# Variants of a helical minibinder against a STAS domain-containing protein

A tryptophan, set in a loop just ahead of a proline and an arginine, was the most distinctive residue of the site examined on the target, a STAS domain-containing protein. Beside it lay a hydrophobic stretch of helix bordered by charged side chains. The binder was a minibinder of 72 residues. All structures and binding outcomes were computed, and none was measured.

Target sequence: MTQPTPDPAAPAAGLRVEPLIGRTGFQATGEVNAVNRSMWESALDASVAAAGSGALAGPVVHLDLSELTRVDAGGAAAVAASAGRLGPDGRIVLHSPPPHLPRILDVLWPRVPGIEVEP

Starting binder sequence: SESSEIIRLLFERLAKQGVPLEELKKKSEEAFRIEEERGEAKGEREFARMMAPFLDRQVERELREREERRNN

This is the structural model for those sequences.
């Protein structure tokens, strides 16, 4: 009798989020789409809430997106909305995002300040 | 107005991304009509909402083509 081998591939269109160690924010793996939009939004909301402190430099949220392969425009909208909620001194730092995410943000939300990209 | 300038900026950027001019004309005219009828900020938001599917389709095509090149 053999046990099935674990499949390292997540279910189709899956998203995993894990809090970062030592920085406010999370790592995302997989894709952001309409099916998992609420998970993406909840992780962003939690990060924005956690980033609120009183620091002179303002709140900062870090997103490690190096294992994220796809983000739709709805997912990009959530990033833009979260940057707005951090306030004028807040920043969201996108680490190694899929290139279409900064492109969508630049095209559809060019007025949103505080979104930074670290390739 | 400031919102009208943003709609024109979005138009230019979307055209550079390859969105067909016919769709851009149609949707921007709708956005300007919404701006006139319902308020400045609503036209801008609705234009972005209307154009989001075109960007999503473009991205999906790009990712599919990349995947096919890797498999072939």
């Amino acid at each position: 009798m053999t046990q099935p081998t674990p499949d390292p591939a997540a279910p189709a269109a899956g998203l995993r989020v894990e809090p970062l160690i030592g920085r406010t924010g999370f790592q995302a793996t997989g894709e952001v789409n309409a099916v998992n939009r609420s998970m993406w939004e909840s992780a962003l909301d939690a990060s924005v809430a956690a980033a609120g402190s009183g620091a002179l430099a303002g709140p900062v949220v870090h997103l490690d997106l190096s294992e994220l392969t796809r983000v739709d425009a709805g997912g990009a909208a959530a990033v833009a909305a979260s940057a707005g909620r951090l306030g004028p001194d807040g920043r969201i730092v996108l680490h190694s995002p899929p290139p279409h995410l900064p492109r969508i943000l630049d095209v559809l939300w060019p007025r949103v300040p505080g979104i930074e990209v670290e390739p | 107005s400031e919102s009208s300038e943003i709609i024109r900026l979005l138009f230019e950027r979307l055209a550079k991304q390859g969105v067909p001019l016919e769709e851009l004309k149609k949707k921007s005219e709708e956005a300007f009509r919404i701006e006139e009828e319902r308020g400045e900020a609503k036209g801008e938001r609705e234009f972005a909402r209307m154009m989001a599917p075109f960007l999503d389709r473009q991205v999906e095509r790009e990712l599919r083509e990349r995947e096919e090149r890797r498999n072939n």

In the starting model, binder helix 1 lay along target residues Arg103 to Arg111, while helix 3 reached across to target Arg70, Asp72, Ala73 and His100. Each design was made from the incumbent, the best binder up to that point, and compared with it. Swaps were carried forward only when a design became the incumbent.

## 1. V59I + L63K

The V59I + L63K design was predicted to bind far less tightly than the starting binder. On helix 3, Val59 had rested against target His100 and Leu63 against target Arg70, but the variant could not be placed reliably. A lysine near Arg70 may have been repelled, or the larger isoleucine may have crowded His100; the two effects were not separated.

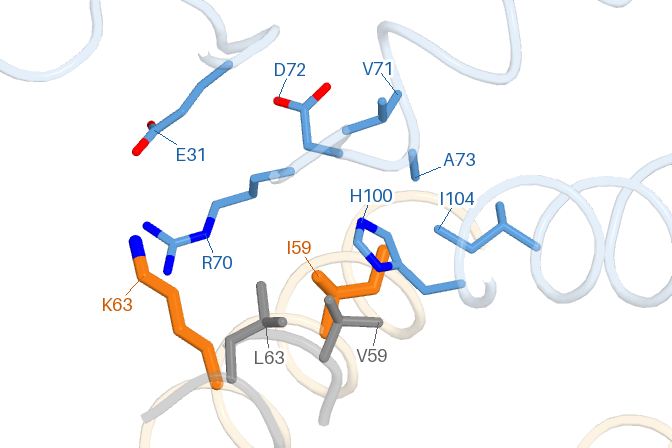
V59I + L63K laid onto the earlier pose near target Arg70 and His100, with old side chains gray, new ones orange and target residues blue. Only one of the repeated predictions is pictured each time, with dashes for its possible hydrogen bonds; a bond that most other predictions lack is treated as absent in the text.

## 2. E44D + L55F + E62L

Computed binding strength for E44D + L55F + E62L was much lower than for the incumbent. Binder Glu44 and Glu62 had formed salt bridges with target Arg111 and Arg103, respectively, and Leu55 had met target Val107 and Leu108. No dependable pose emerged. The swaps shortened one acid, removed another and enlarged a hydrophobic side chain on helix 3, and any of these could have been responsible.

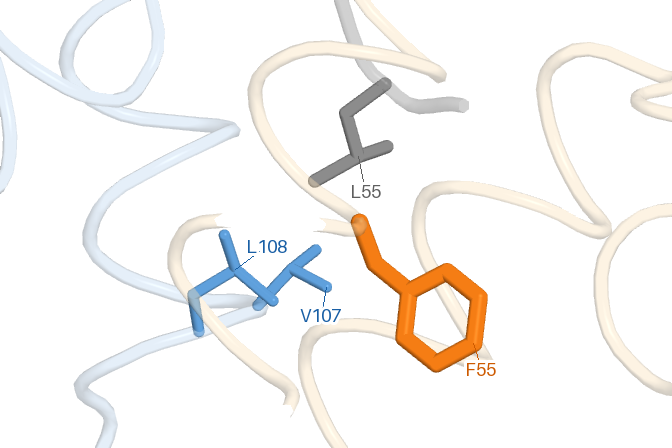
L55F superimposed on the earlier pose, with target Val107 and Leu108.

## 3. L9E + A48R + D56N

The binder with L9E + A48R + D56N was expected to bind more avidly, and it became the incumbent. On helix 1, Leu9 had touched target Pro110, whereas Glu9 formed a salt bridge with target Arg111. On helix 3, Ala48 had only grazed target Leu108; Arg48 hydrogen-bonded to that residue's backbone and lay against both it and Trp109.

Binder Asn56 kept the aspartate's hydrogen bond to the backbone of target Ala73 without holding a negative charge beside target Asp72. Each swap was chemically plausible as a source of the gain, and none could be credited alone.

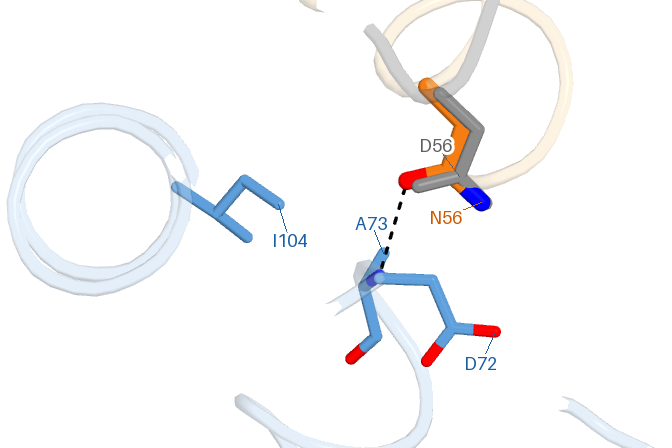
D56N beside target Asp72, Ala73 and Ile104.

## 4. E2D + E62F

With E2D + E62F, predicted affinity fell sharply. Binder Glu2, at the start of helix 1, had scarcely reached target Arg111, while Glu62 had paired with target Arg103. The variant had no reliable pose. Loss of the Arg103 salt bridge was the likelier cause, consistent with design 2, although position 62 was not changed alone in either.

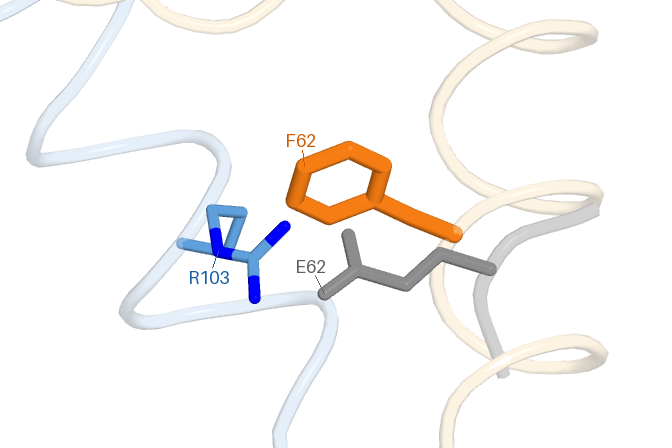
E62F laid onto the earlier pose, next to target Arg103.

## 5. R48V

The modelled outcome for R48V was a large loss against the incumbent. Binder Arg48 had extended to target Leu108 and Trp109, and with valine there the complex was no longer predicted with confidence. A short, branched side chain presumably could not cover the same surface, and it offered no hydrogen bond donor to the Leu108 backbone.

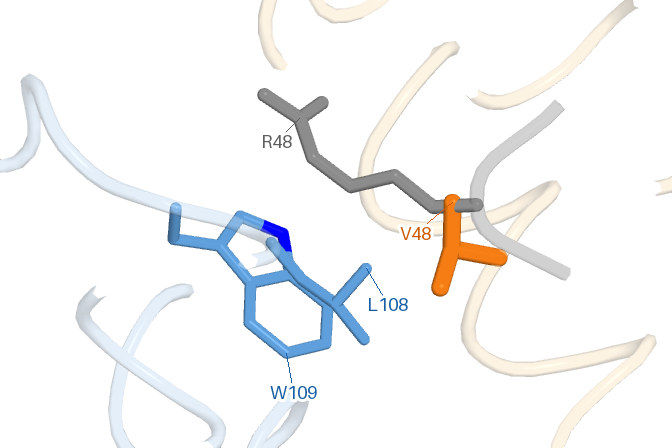
R48V with target Leu108 and Trp109.

## 6. R48L

For R48L, the interface was predicted to bind far worse. Leucine is longer than valine and better suited to a helix, yet it too gave no trustworthy pose. This suggested that hydrophobic bulk near target Leu108 and Trp109 could not replace the reach and hydrogen-bonding tip of binder Arg48.

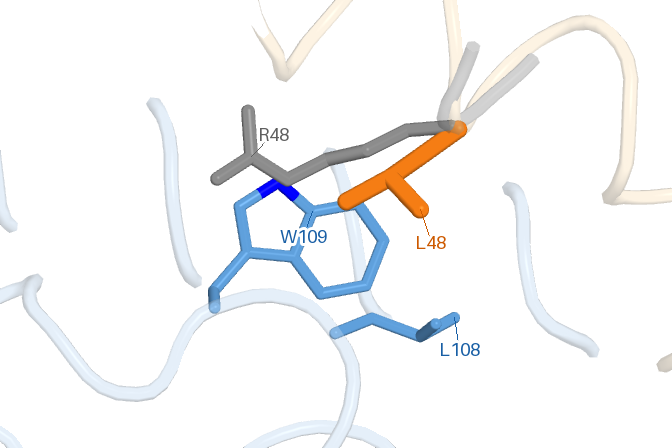
R48L with target Leu108 and Trp109.

## 7. A52K

Taken alone, A52K was predicted to make the binder hold the target far less tightly. Ala52, on helix 3, had made only glancing contact with target Ala73, and the lysine variant had no settled placement. One plausible reading was that lysine brought a charge into a sheltered part of the interface, where shedding its water would be costly.

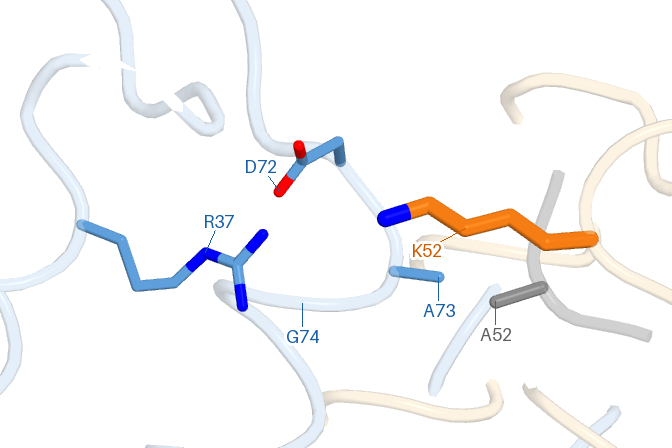
A52K overlaid on the earlier pose, with target Arg37, Asp72, Ala73 and Gly74.

## 8. I6E + L63D

Predicted binding strength for I6E + L63D was lower than for the incumbent. Binder Ile6 had leaned on target Arg111, and Glu6 formed a salt bridge with it instead. Binder Leu63 had covered target Pro99 and His100, whereas Asp63 only brushed His100.

Along helix 1, Leu10 also lost target Pro110, and Arg13 exchanged its bonds to target Asp106 for a hydrogen bond to the Val107 backbone. The added salt bridge apparently did not offset the disturbed packing.

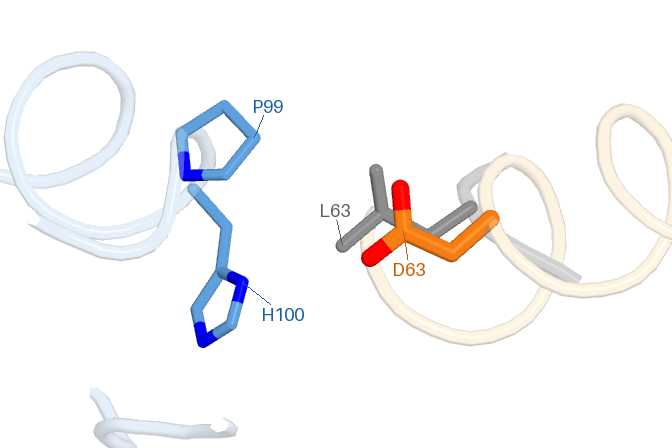
L63D near target Pro99 and His100.

## 9. V59N

The binder with V59N was expected to bind much less avidly than the incumbent. Val59 on helix 3 had sat against target His100, and no credible pose was found after the swap. Asparagine is similar in size but polar and less favorable in a helix, so the position appeared to need a nonpolar surface.

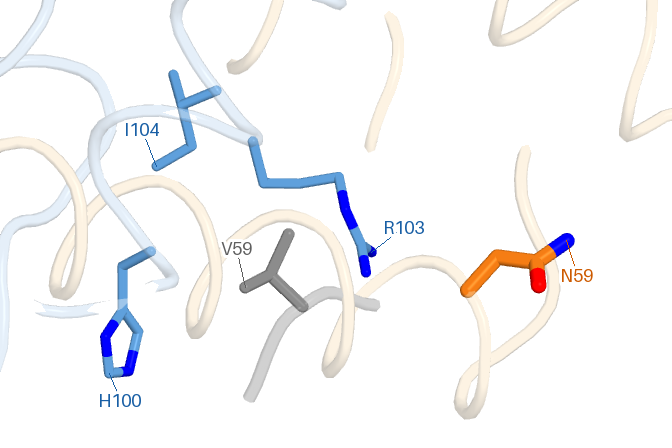
V59N laid onto the earlier pose, among target His100, Arg103 and Ile104.

## 10. N56K

With N56K, computed affinity dropped steeply. Binder Asn56 had fitted against target Asp72 and hydrogen-bonded to the Ala73 backbone. Lysine could in principle have paired with the aspartate, but the variant's placement was uncertain. A short side chain meeting the backbone probably mattered more here than an opposite charge.

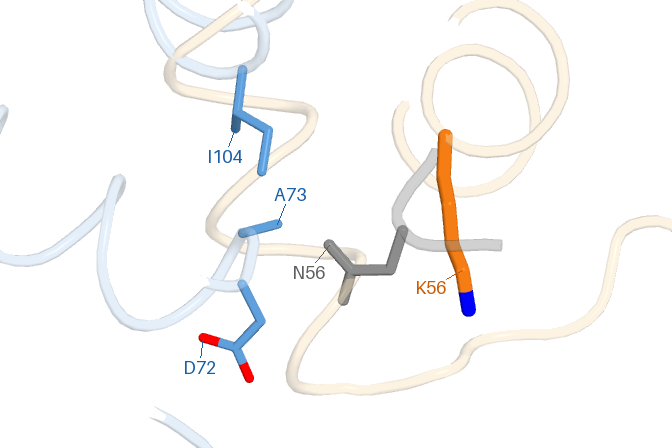
N56K superimposed on the earlier pose, with target Asp72, Ala73 and Ile104.

## 11. I6L + L63D

The predicted outcome for I6L + L63D was a gain, and both swaps were carried forward. Binder Leu6 lay against target Arg111, as isoleucine had. At position 63, the leucine's contact with target Pro99 and His100 gave way to a salt bridge with target Arg70. Binder Glu9 also gained contact with target Pro110, and Gln17 with target Arg103.

This design differed from design 8 only at position 6, so leucine was favored over glutamate there. The same Asp63 had not paired with Arg70 in that model, suggesting that packing at one end of the interface influenced contacts at the other.

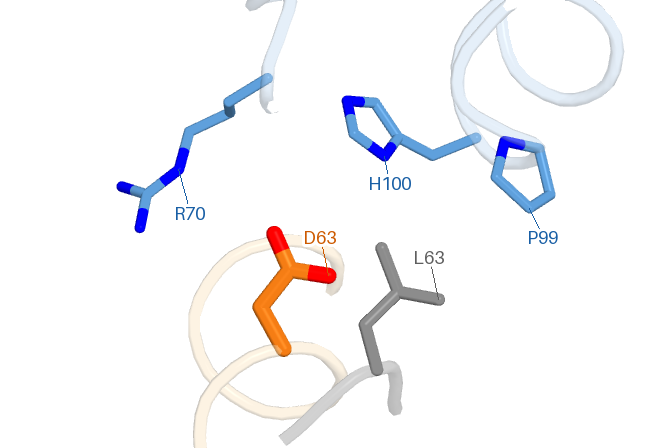
L63D with target Arg70, Pro99 and His100.

## 12. E5S + R48M

For E5S + R48M, the modelled interface bound far worse than the new incumbent's. Glu5 on helix 1 had been only marginally in touch with target Arg111, whereas Arg48 had engaged target Leu108 and Trp109. No reliable pose remained. Methionine has much of arginine's length but cannot donate its hydrogen bond, an explanation that fitted designs 5 and 6 without excluding a role for E5S.

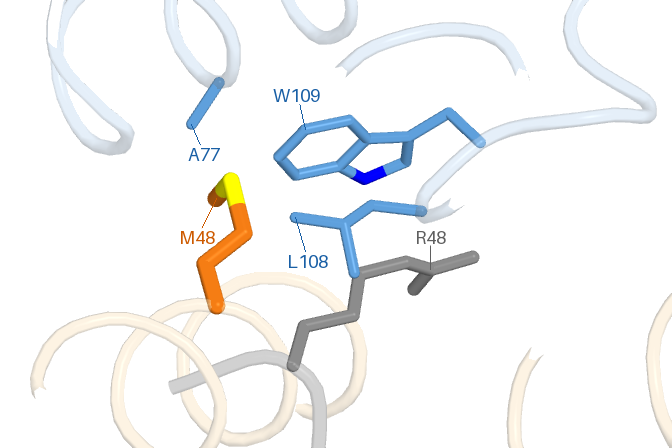
R48M near target Ala77, Leu108 and Trp109.

## 13. L6Y

On its own, L6Y was predicted to give much weaker binding than the incumbent. Binder Tyr6 kept the leucine's contact with target Arg111 and added Pro110. Elsewhere, binder Leu55 gained target Ile104, and Gln17 stopped resting on target Arg103. These contacts did not explain so large a loss.

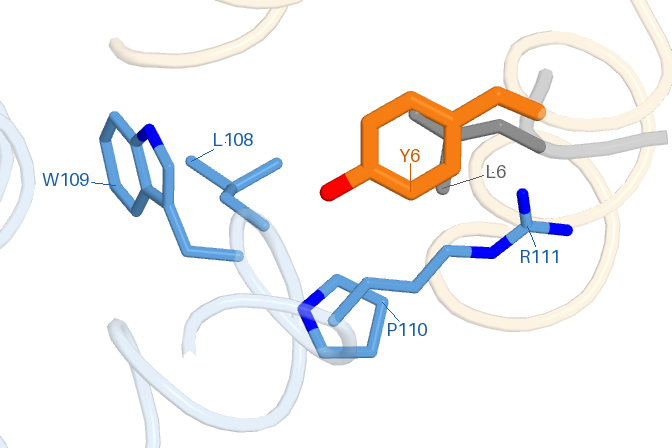
L6Y beside target Leu108, Trp109, Pro110 and Arg111.

## 14. A52M

Computed binding strength for A52M was higher, and this design replaced the incumbent. Where binder Ala52 had hardly reached target Ala73, Met52 settled against both Ala73 and Trp109. Its flexible, uncharged chain probably filled space that alanine had left open. Since the similarly long lysine had fared badly in design 7, charge seemed a likelier obstacle at this position than length.

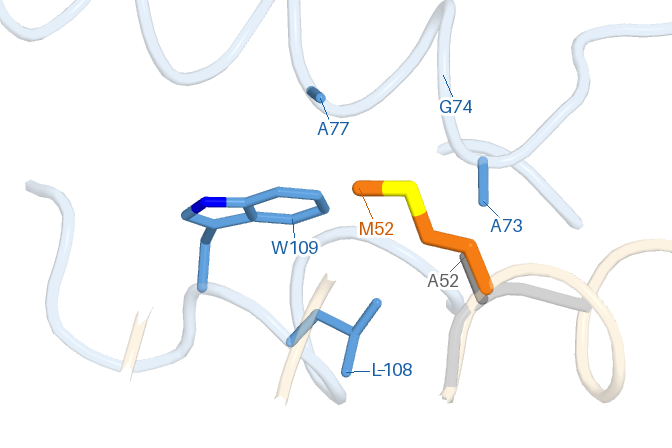
A52M among target Ala73, Gly74, Ala77, Leu108 and Trp109.

## 15. L6I

The binder with L6I was expected to bind about as avidly as the incumbent, and Leu6 was retained. Both isomers rested on target Arg111, so either medium-sized aliphatic side chain appeared to serve. The tie pointed to L63D as the source of the gain in design 11, although this comparison was made with Met52 present.

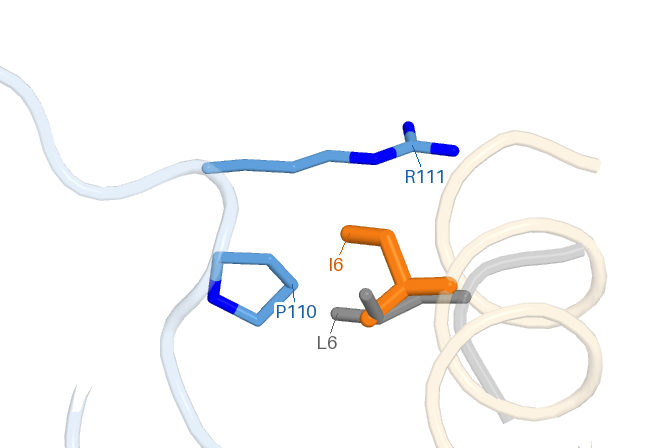
L6I beside target Pro110 and Arg111.

## 16. E2R + R13K + M52I

With E2R + R13K + M52I, predicted affinity decreased. Binder Arg2 put a positive charge near target Arg111, which Glu2 had merely skimmed. Binder Lys13 still touched target Val107 and Pro110 but lacked the arginine's hydrogen bond to the Asp106 backbone.

Binder Ile52 kept target Ala73 and met Ile104 and Leu108 in place of Trp109, while Asn56 lost its hydrogen bond to the target backbone. Repulsion, missing hydrogen bonds and altered packing could each have contributed.

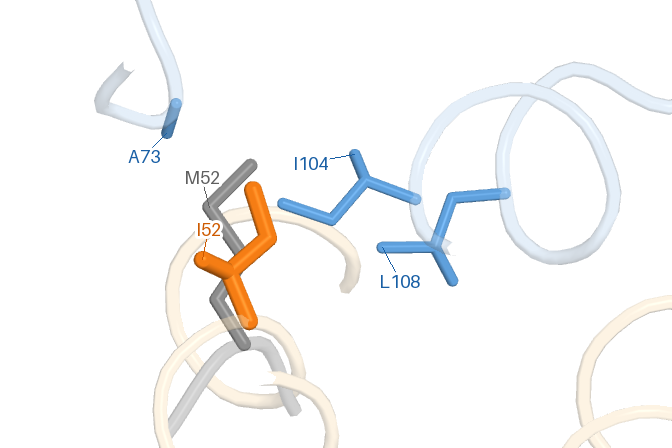
M52I with target Ala73, Ile104 and Leu108, the old binder laid onto the new pose.

## 17. R48P + M52L + N56M

The computed outcome for R48P + M52L + N56M was a heavy loss. The original helix 3 residues had together engaged target Asp72, Ala73, Leu108 and Trp109, and the variant could not be positioned with confidence. Proline tends to break helices, and neither Pro48 nor Met56 could supply the former hydrogen bonds to the target backbone. The effect of Leu52 could not be judged separately.

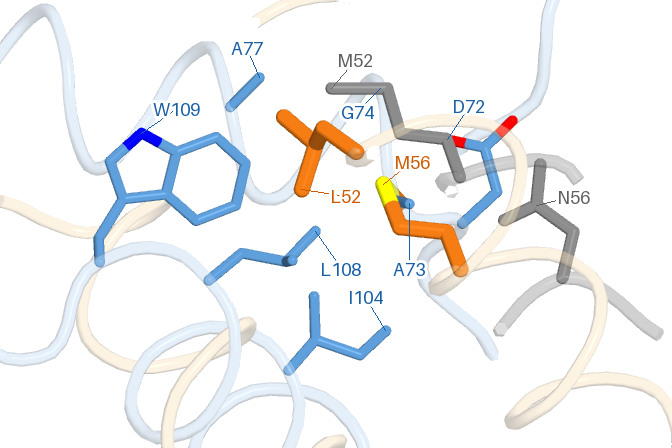
M52L + N56M laid onto the earlier pose, with target residues including Asp72, Ala73, Leu108 and Trp109.

## 18. E5A + L10D + R13M

For E5A + L10D + R13M, the interface was predicted to bind much worse. On helix 1, Leu10 had covered target Leu108 and Pro110, Arg13 had engaged target Asp106, Val107 and Pro110, and Glu5 had been peripheral. None of the replacements held a consistent contact.

The binder shifted, losing its Leu6 and Glu9 contacts with target Arg111 and bringing its Leu21 and Lys25 against target Arg103 and Asp106. An aspartate facing hydrophobic surface was a plausible cause, though the loss of Arg13 may also have mattered.

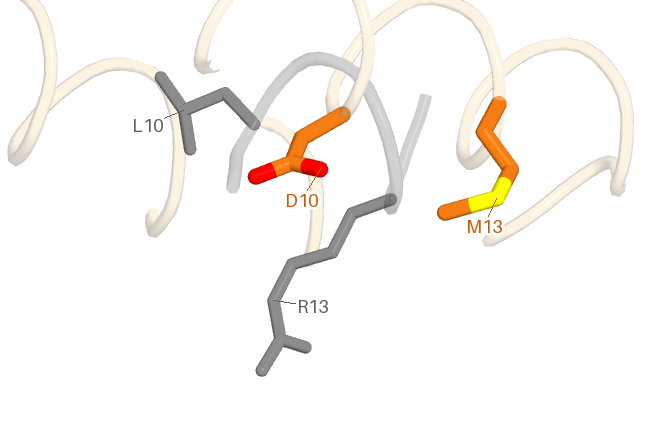
L10D + R13M, with the old binder laid onto the new pose and no target residue near enough to be drawn.

## 19. E5Y + R48V + N56F

The E5Y + R48V + N56F design was predicted to bind far less tightly than the incumbent. Binder Glu5 had lain at the fringe of target Arg111, while Arg48 and Asn56 had hydrogen-bonded to the target backbone at Leu108 and Ala73. No convincing pose was obtained. R48V alone had produced a large loss in design 5, so little could be inferred about the aromatic swaps.

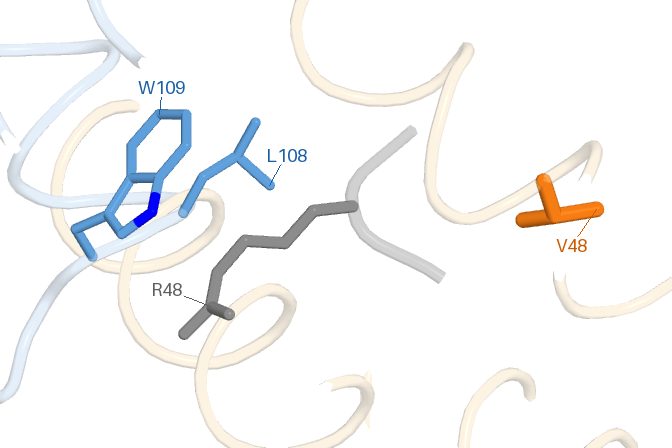
R48V overlaid on the earlier pose, with target Leu108 and Trp109.

## The final design and the target's preferences

Design 14 was the best overall, carrying I6L + L9E + A48R + A52M + D56N + L63D. It ranked far above the starting binder in predicted binding, and its interface was modelled with confidence.

Final binder sequence: SESSELIRELFERLAKQGVPLEELKKKSEEAFRIEEERGEAKGEREFRRMMMPFLNRQVEREDREREERRNN

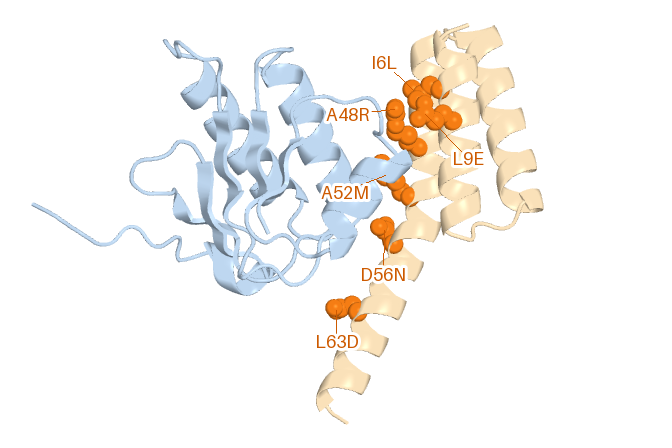
The whole final complex, with the target pale blue, the binder pale orange and the side chains that differ from the start as orange spheres.

The predictions favored a nonpolar center, with binder Leu10, Leu14 and Leu55 over the target patch of Val107, Leu108 and Pro110. They also favored methionine at binder position 52 against target Ala73 and Trp109, valine at 59 against target His100, and leucine or isoleucine at 6 against target Arg111.

Around that center, the preferred side chains hydrogen-bonded to the target backbone: binder Arg48 to Leu108, Asn56 to Ala73 and Arg13 to Asp106. Single swaps supported Arg48 and Asn56 most directly. Binder Gln17 hydrogen-bonded to target Arg103, and the acids Glu9, Glu62 and Asp63 paired with target Arg111, Arg103 and Arg70, respectively, although the evidence for those acids came only from combined swaps.

The predictions disfavored valine or leucine at binder position 48, lysine at 52 or 56, asparagine at 59, and tyrosine or glutamate at 6. Less directly, they argued against a charge at position 10 and against like charges beside target Asp72 or Arg111. Overall, they favored a binder that covered the hydrophobic patch with aliphatic side chains, reached the target backbone with polar ones and met the surrounding arginines with acids.